User: How does a small protein grip a site that mixes greasy side chains, charged helices and an exposed strand edge? My target is ureidoglycolate dehydrogenase from Enterobacteriaceae, and I have a 92-residue minibinder.

Target sequence: MASKNTSHCGALSYFAERATRQGAIAIVMTQTDTCVAPYGGAERFLGTNPLAFGFPVKDEAPMIVDMATSAVAFGKILHAKETGQPVGEGLALDKEGNVTTDPHKIENLLPFGKHKGSGIALAIDALTGILMGANFGNHIVRMYGDYDKMRKLASLVIAIDPDKLGNAFFAATMKTMRDELRAVRPVPGVEKVLAPNDPQMAYKAKCQREGIPVAEGIYQYLTSEN

Starting binder: GKEELKEVEKLGKELLKQLEKNPKDKKAQKEFKENMDIFIDFLLDFQREAAKGMSKEDMKDFKKFFKSMMKMIEKVQELGVPLPFYFRVYKN

Backbone model:
Amino acid sequence: MASKNTSHCGALSYFAERATRQGAIAIVMTQTDTCVAPYGGAERFLGTNPLAFGFPVKDEAPMIVDMATSAVAFGKILHAKETGQPVGEGLALDKEGNVTTDPHKIENLLPFGKHKGSGIALAIDALTGILMGANFGNHIVRMYGDYDKMRKLASLVIAIDPDKLGNAFFAATMKTMRDELRAVRPVPGVEKVLAPNDPQMAYKAKCQREGIPVAEGIYQYLTSEN
Amino acid sequence: GKEELKEVEKLGKELLKQLEKNPKDKKAQKEFKENMDIFIDFLLDFQREAAKGMSKEDMKDFKKFFKSMMKMIEKVQELGVPLPFYFRVYKN
């Protein structure tokens, strides 16, 4: 299953962005197949259980906060296997429950921030799986590994209309807050404080100036006759 | 996945119809551009996933989506809508 360790577009970011362009605040979360050990545990019990927030900003792109609750995105593990590169320390466990940097020995991922990510991942299971009458922990059927069983994962989308809560200036105030965040004095060695998804917006602007990068083989495939 | 591709394609078609009626509709222009930004993100993600190995069916589904989106973008540009969109093809 796809994993996220970025603030650019993915399935949850897409839904959050859609809702926020209509003026709503969005909170989006989902379960994944289990691949993360809880804090202090050696065995998988949690998914990467991503969480995304979307906030409308007046006359600008929304502020999108998007994160998995695992310490590392699953896709980075797959990439490390393909390239033969080690993963960082403290991101994953082998089958004995020891920390490993060898992508070929990884059995389970760890949560971000130790007990903090573990707790948020559990809250996501509660708000999605349990609330929707679905599954948690070892009751979650792995996709493709348990192909004969119906996959029973749940997602939750919460949309909040600030106008109905009496805040007609929410998006304008969000603009003020994001501008002020970017103006905070950075620590030594940091040029500028960035708001969520600022790197993604800068990259898109670069693509508009310089063209969207596409590998030659991919471009030939996408444009070929079938 | 596939559901997101269908939603982006559907919205693109609806916005194209609006722009065919009124190419100077600034709201429709903005919304089409925003939908294009999502298409760009999917294309960048597709390249990463294809390098890791995708099923033939997933590759084919994205190709259909890509061609549909490119056709819509071309039509919007033909309407005179200011829509800078081009590729930088590079060798690996």
């Amino acid at each position: 299953m796809a994993s996220k360790n970025t603030s650019h577009c993915g399935a949850l970011s897409y839904f959050a962005e859609r809702a926020t362009r209509q003026g709503a605040i969005a909170i989006v979360m989902t379960q994944t197949d289990t691949c993360v050990a809880p804090y202090g545990g050696a065995e998988r019990f949690l998914g990467t259980n991503p969480l995304a927030f979307g906030f409308p900003v007046k006359d600008e792109a929304p502020m999108i906060v998007d994160m998995a609750t695992s310490a590392v995105a699953f896709g980075k593990i797959l990439h490390a296997k393909e390239t033969g590169q080690p993963v960082g320390e403290g991101l994953a466990l082998d089958k004995e429950g020891n920390v490993t940097t060898d992508p070929h020995k990884i059995e389970n991922l760890l949560p971000f921030g130790k007990h903090k990510g573990s707790g948020i991942a559990l809250a996501i299971d509660a708000l999605t799986g349990i609330l929707m009458g679905a599954n948690f922990g070892n009751h979650i059927v792995r996709m493709y590994g348990d192909y004969d069983k119906m996959r029973k994962l749940a997602s939750l989308v919460i949309a909040i209309d600030p106008d109905k809560l009496g805040n007609a200036f929410f998006a304008a105030t969000m603009k003020t807050m994001r501008d002020e965040l970017r103006a905070v004095r950075p620590v030594p060695g940091v040029e500028k404080v960035l708001a969520p998804n600022d790197p993604q917006m800068a990259y898109k602007a670069k693509c508009q100036r310089e063209g969207i990068p596409v590998a030659e083989g991919i471009y030939q495939y996408l444009t070929s006759e079938n | 996945g596939k559901e997101e591709l269908k939603e982006v394609e559907k919205l693109g078609k609806e916005l194209l119809k609006q722009l065919e009626k009124n190419p100077k509709d600034k709201k429709a222009q903005k919304e089409f551009k925003e939908n294009m930004d999502i298409f760009i993100d999917f294309l960048l993600d597709f390249q990463r996933e294809a390098a890791k190995g995708m099923s033939k069916e997933d590759m084919k589904d994205f190709k259909k989506f890509f061609k549909s989106m490119m056709k819509m973008i071309e039509k919007v540009q033909e309407l005179g809508v200011p829509l800078p969109f081009y590729f930088r093809v590079y060798k690996n």

Model: It has to cover the nonpolar patches while giving partners to the polar groups it buries. The starting design offers three helices and a short strand. All structures and binding effects here come from a prediction model, not from laboratory tests.

User: What does the first round, p.Asp45Tyr/p.Met59Leu, do to the binder?

Model: It ranks level with the start, so neither replacement is kept. Asp45 in binder helix 2 only grazes target Cys9, and tyrosine finds no lasting partner. In helix 3, leucine preserves methionine's packing and backbone hydrogen bond with target Tyr221.

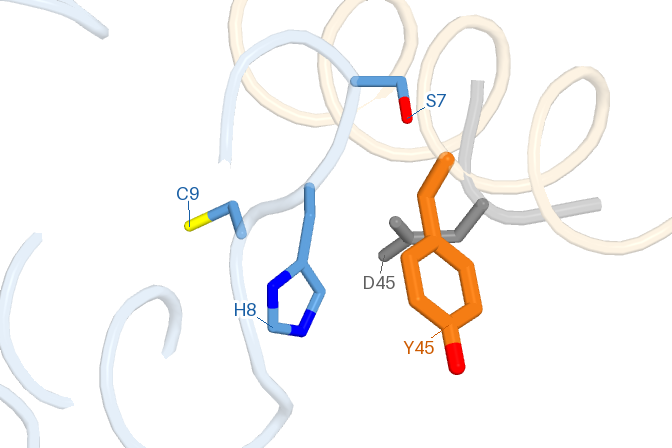
Binder p.Asp45Tyr near target Ser7, His8 and Cys9, with the old side chain gray, the new one orange and target residues blue. The close-ups each come from a single predicted structure, whose polar contacts are dashed; the discussion ignores those that don't recur across predictions.

User: What about p.Glu4Val/p.Val8Leu/p.Leu11Glu/p.Tyr86His?

Model: This ranks higher and becomes the best design so far. In binder helix 1, Val4 shifts from target Ala11 to the rings of Tyr14 and Phe15, while Leu8 only brushes Tyr14. Glu11 adds salt bridges to target Arg18 and Arg21, which leucine cannot make. In the loop before the binder's strand, His86 hydrogen-bonds to the target backbone at Gly211 instead of Arg209. Charge pairing plausibly helps, but the replacements share the credit.

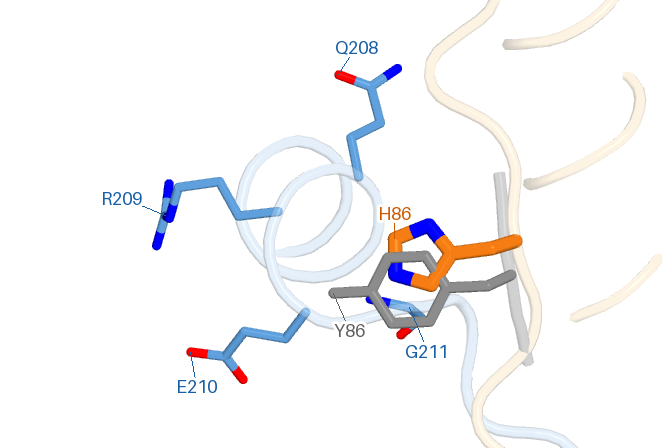
Binder p.Tyr86His beside target Gln208, Arg209, Glu210 and Gly211.

User: From there, p.Lys52Tyr/p.Arg88His?

Model: The ranking holds steady, and both are dropped. Lys52 in binder helix 2 hardly reaches target Glu82, whereas tyrosine lies against target Gly75 and Leu78. On the strand, His88 loses packing on target Pro213 but retains the backbone bonds to Ile212 and Val214.

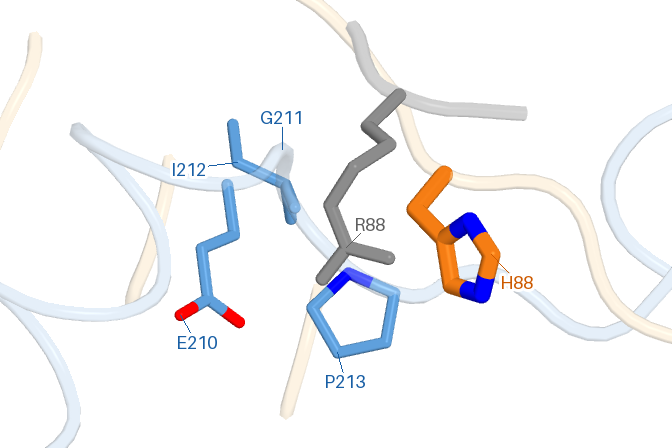
Binder p.Arg88His with target Glu210, Gly211, Ile212 and Pro213.

User: And p.Glu34Ala/p.Lys91Val?

Model: It ranks about the same and is set aside. Alanine in binder helix 2 gives up a salt bridge to target Arg21, suggesting that pair is dispensable. Just past the strand, Val91 rests on target Glu216 as lysine does.

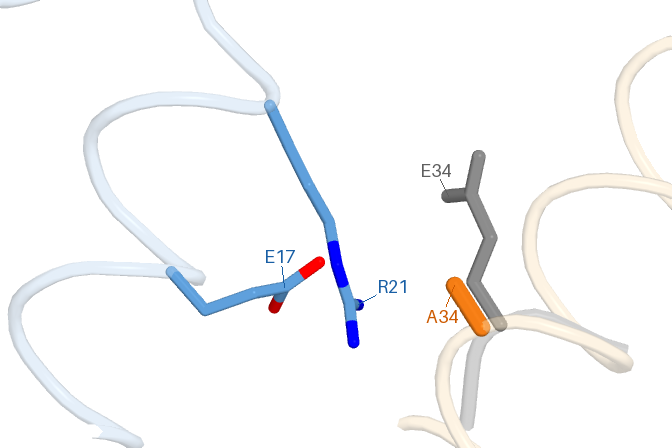
Binder p.Glu34Ala facing target Glu17 and Arg21.

User: How does p.Asp37Asn/p.Pro84Arg fare?

Model: It ranks higher, and both replacements carry forward. Asn37 in binder helix 2 keeps aspartate's packing on target Lys204 and hydrogen bond to Gln208, without the charge. Loop residue Pro84 scarcely meets target Gln208, while the longer arginine packs against Arg209. That reach may help, though its effect is not isolated.

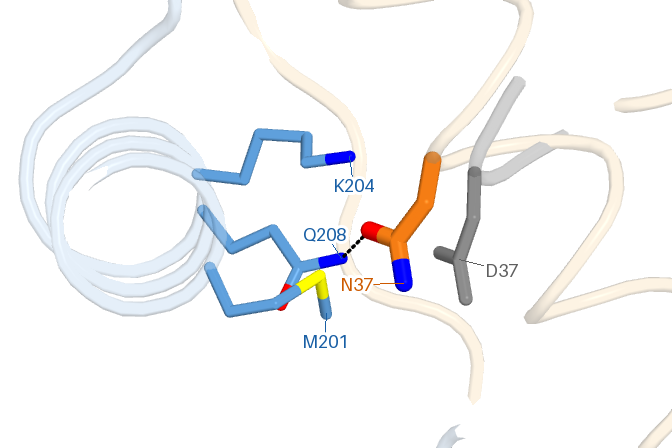
Binder p.Asp37Asn with target Met201, Lys204 and Gln208.

User: What happens with p.Asn37Gln/p.Ile40Gln?

Model: The design ranks lower, so both are discarded. One methylene longer, binder Gln37 loses the hydrogen bond to target Gln208. A helical turn away, Gln40 touches target Cys207 and Ile212, putting a polar amide where isoleucine offers a nonpolar match. Either could be costly.

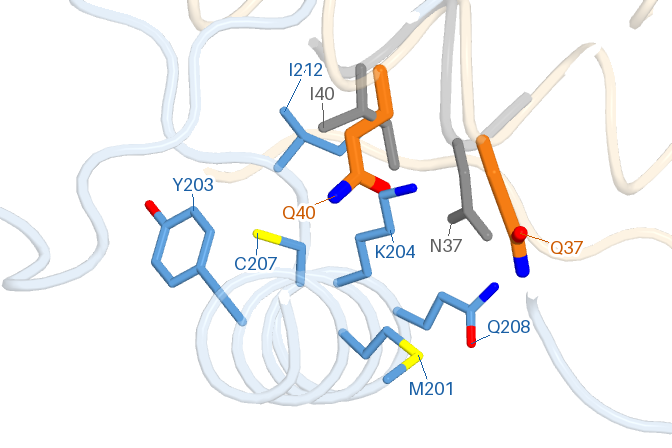
Binder p.Asn37Gln/p.Ile40Gln with target Met201, Tyr203, Lys204, Cys207, Gln208 and Ile212.

User: And p.Glu3Ile/p.Gln47Leu?

Model: It ranks alongside the best design so far, which stands. Position 3 in binder helix 1 has no steady partner either way. In helix 2, Leu47 still packs on target Val214 but forfeits glutamine's hydrogen bonds to the backbone of Pro213 and Ala215. The contacts do not explain why that is tolerated.

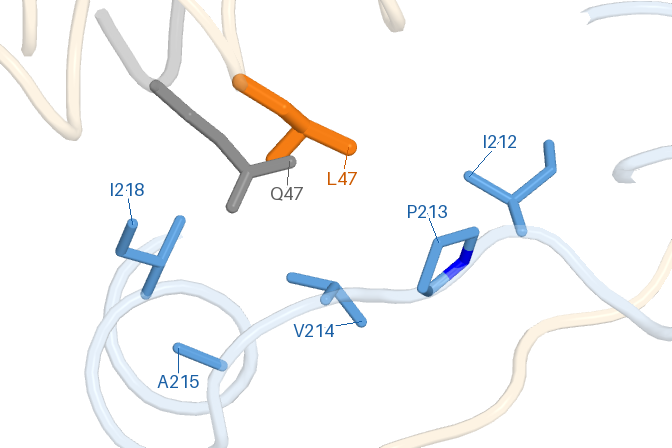
Binder p.Gln47Leu beside target Ile212, Pro213, Val214, Ala215 and Ile218.

User: What about p.Arg48Lys/p.Tyr90Phe?

Model: The ranking barely moves, and neither is adopted. Lys48 in binder helix 2 loses arginine's hydrogen bond to target Ser7. On the strand, Phe90 reproduces tyrosine's backbone bonds and its packing on target Pro213, Val214 and Ala215, so the hydroxyl seems unnecessary.

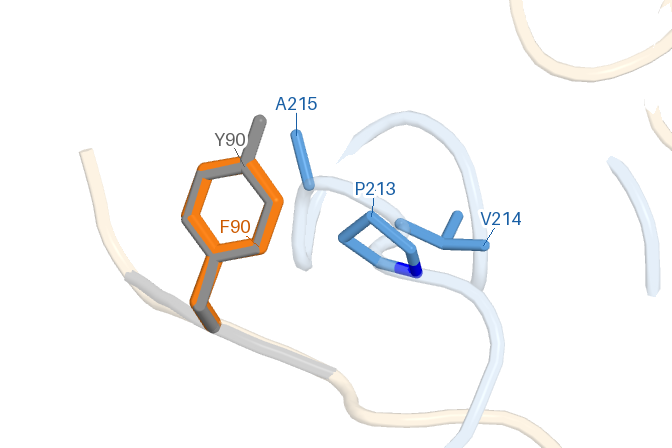
Binder p.Tyr90Phe against target Pro213, Val214 and Ala215.

User: Now p.Glu11Gln/p.Ile40Asp/p.Lys63Tyr/p.Tyr90Asp?

Model: That ranks far lower and is rejected. The model cannot place the binder reliably, so only the old contacts offer clues. Binder Glu11 loses the charge that pairs with target Arg18, and aspartates replace the side chains covering target Ile212 and Pro213. Helix 3 also loses Lys63, which hydrogen-bonds to target Tyr221 and Ser224. No single cause can be picked out.

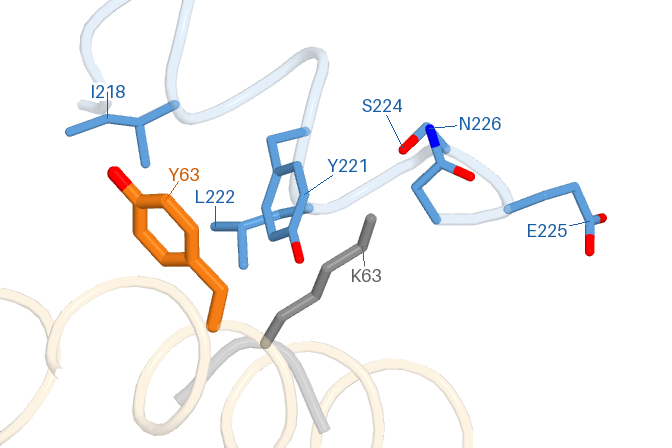
Binder p.Lys63Tyr with target Ile218, Tyr221, Leu222, Ser224, Glu225 and Asn226.

User: What of p.Glu31Leu/p.Arg48Val?

Model: The pair ranks higher, giving a new best design so far. In binder helix 2, Leu31 packs on target Arg21, which glutamate only skims. Val48 abandons target Ser7 and lightly touches Phe74, Gly75 and Leu78. Binder Phe42 also gains packing on target Ala11, and Asp41 a hydrogen bond to Ser13, so the whole helix may sit better.

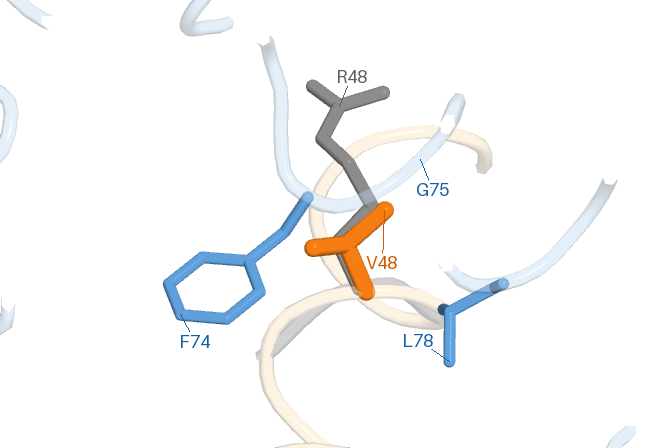
Binder p.Arg48Val near target Phe74, Gly75 and Leu78, with the old binder laid onto the new pose.

User: Then p.Ala51Lys/p.Met54Ala?

Model: This ranks level and goes no further. Lys51 in binder helix 2 trades packing on target Leu78 for contact with Ile218 and a salt bridge to Glu82; contacts lost elsewhere may offset that. Loop position 54 has no steady partner in either form.

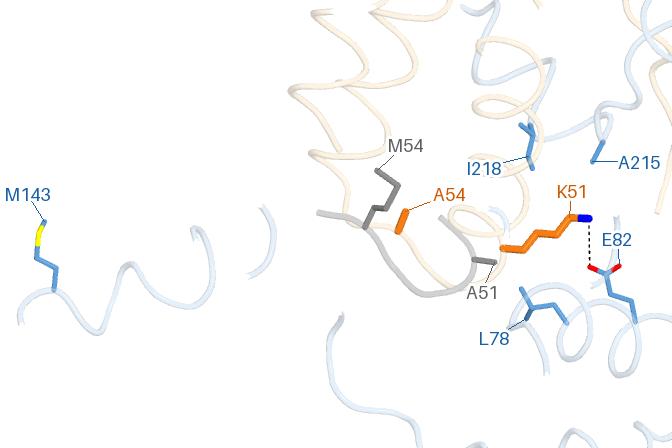
Binder p.Ala51Lys/p.Met54Ala with target Leu78, Glu82, Met143, Ala215 and Ile218.

User: How about p.Asn37Arg/p.Asp41Asn/p.Met59Leu/p.Arg88Gln?

Model: It ranks lower and is dropped. Binder Arg37 leaves target Lys204 and Gln208 for Met201, and Asn41 reduces the salt bridge with Lys204 to a hydrogen bond. Leu59 and Gln88 retain their backbone bonds, so suspicion falls on helix 2, now less suited to a positive partner.

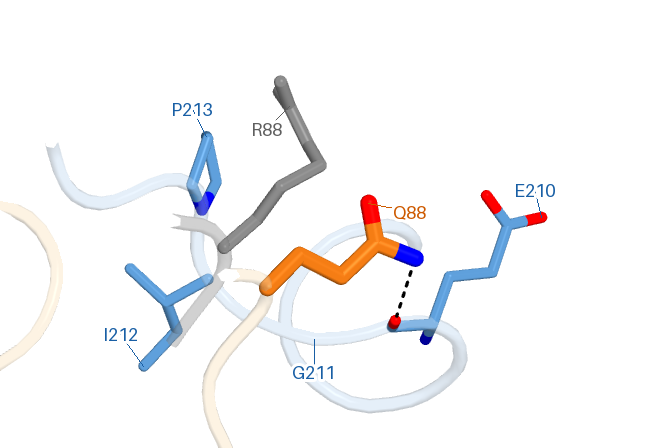
Binder p.Arg88Gln beside target Glu210, Gly211, Ile212 and Pro213.

User: And p.Glu11Leu/p.Ser55Asp/p.Met59Phe/p.Arg84Asp?

Model: The result ranks far lower, and nothing is kept. Binder Leu11 loses the salt bridge to target Arg18 and the hydrogen bond to Tyr14. Asp84 reverses a charge but still packs on target Gln208, where arginine now sits. Loop position 55 stays unengaged, and Phe59 stays on target Tyr221. Positions 11 and 84 are the likelier causes.

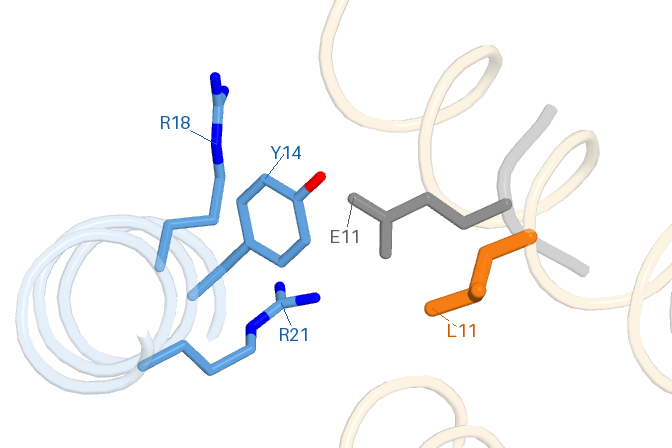
Binder p.Glu11Leu facing target Tyr14, Arg18 and Arg21.

User: What does p.Met59Phe/p.Lys91Glu do?

Model: It ranks about even, leaving the best design so far in place. Binder Phe59 again packs on target Tyr221, so it is unlikely to explain the previous drop. Glu91 brings like charge near target Glu216 without evident cost, perhaps because the chain end can move.

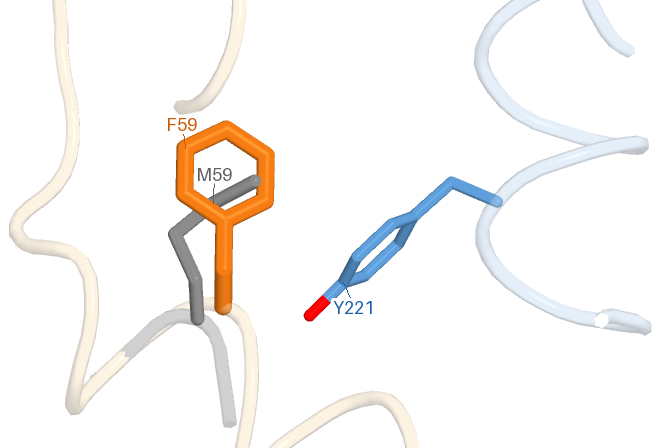
Binder p.Met59Phe against target Tyr221.

User: And p.Leu31Met/p.Phe62Asp?

Model: This one ranks lower and is not kept. Binder Met31 barely reaches target Arg21. In helix 3, Asp62 gives up phenylalanine's packing on target Leu222 and merely grazes His8. Uncovering that leucine is a plausible cost, though the two replacements are not separated.

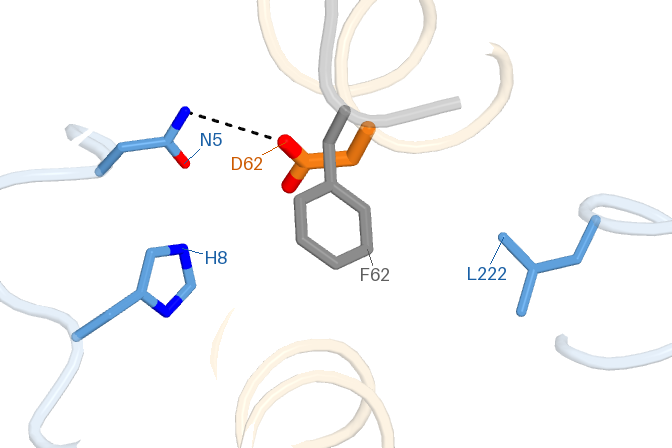
Binder p.Phe62Asp with target Asn5, His8 and Leu222.

User: What about p.Glu11Leu/p.Asn37Asp/p.Arg84Pro/p.His86Asn?

Model: It ranks far lower, so all are rejected. Binder Leu11 again lacks a steady partner, and Pro84 leaves target Gln208. Asn86 holds the backbone bond to target Ile212 but loses Glu210 and Gly211, while Asp37 keeps asparagine's contacts. Every round that removes Glu11 ranks far lower, which implicates it without isolating it.

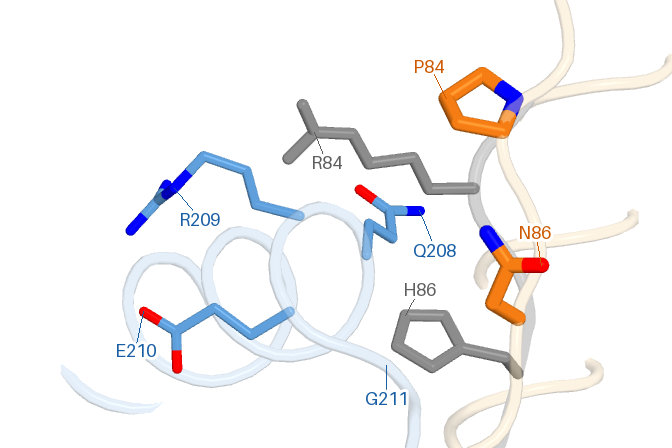
Binder p.Arg84Pro/p.His86Asn beside target Gln208, Arg209, Glu210 and Gly211.

User: How does p.Asp41His/p.Lys63His fare?

Model: It ranks lower and is set aside. Binder His41 packs on target Gly10, losing the salt bridge to Lys204 and the hydrogen bond to Ser13. His63 still bonds to the target backbone around Tyr221 and Ser224, so the missing carboxylate seems the stronger explanation.

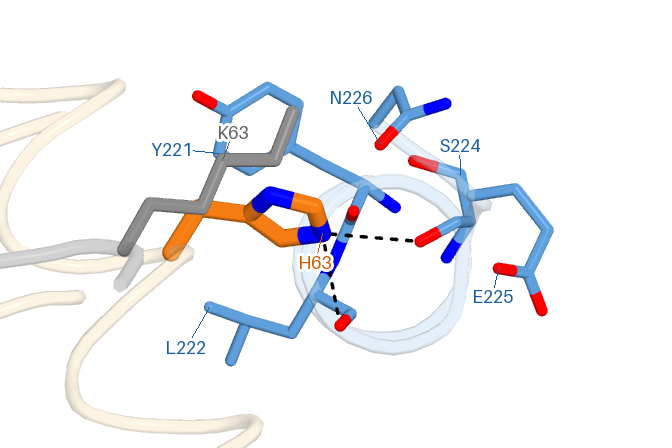
Binder p.Lys63His with target Tyr221, Leu222, Ser224, Glu225 and Asn226.

User: And p.Gln47Tyr/p.Val89Trp?

Model: The pair ranks lower and is discarded. Binder Tyr47 bonds to target Glu82 instead of the backbone and leaves Val214. On the strand, Trp89 adds target Val214 to valine's contacts with Glu216 and Tyr219. Since leucine at 47 loses the same hydrogen bonds harmlessly, bulk or the lost packing is a likelier problem.

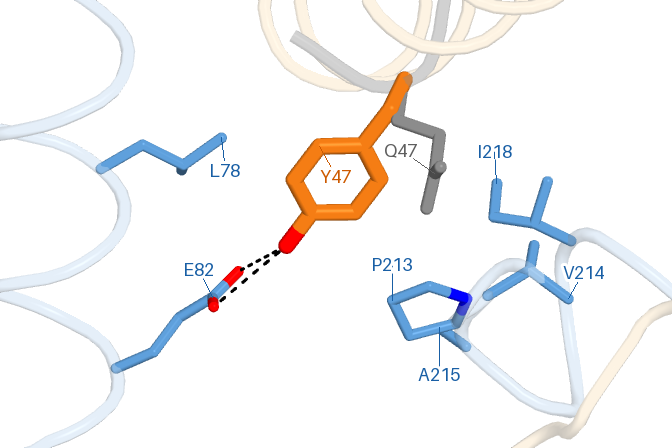
Binder p.Gln47Tyr with target Leu78, Glu82, Pro213, Val214, Ala215 and Ile218.

User: Which design is best overall?

Model: The one carrying p.Glu4Val/p.Val8Leu/p.Leu11Glu/p.Glu31Leu/p.Asp37Asn/p.Arg48Val/p.Pro84Arg/p.Tyr86His. It ranks far higher than the start, with a confidently predicted interface.

Final binder: GKEVLKELEKEGKELLKQLEKNPKDKKAQKLFKENMNIFIDFLLDFQVEAAKGMSKEDMKDFKKFFKSMMKMIEKVQELGVPLRFHFRVYKN

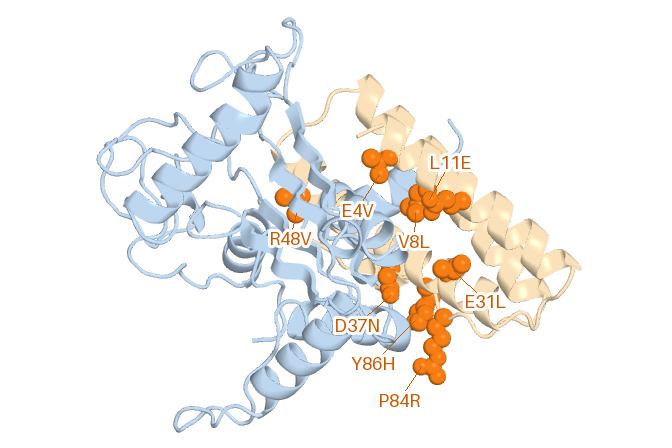
The final complex, with the target pale blue, the binder pale orange and side chains that differ from the start as orange spheres.

User: So what does this target want from a binder?

Model: The predictions favor a binder strand, with its preceding loop, that pairs backbone to backbone with target Ile212, Val214 and Glu216, and a ring at binder position 90 over target Pro213. They favor nonpolar cover: binder Val4 on target Tyr14 and Phe15, Leu31 along target Arg21, Ile40 on target Ile212, and Phe62 on target Leu222.

Among polar groups, they favor binder Glu11 facing target Arg18, Asp41 facing target Lys204, and Asn37 bonding to target Gln208. Arg84 and His86 suit the binder's loop, while positions 59 and 91 tolerate variety.

They disfavor removing the carboxylates at binder positions 11 and 41, lengthening 37, making 40 or 62 polar, and placing large rings at 47 and 89 together. Because every round combines replacements, each preference remains an inference.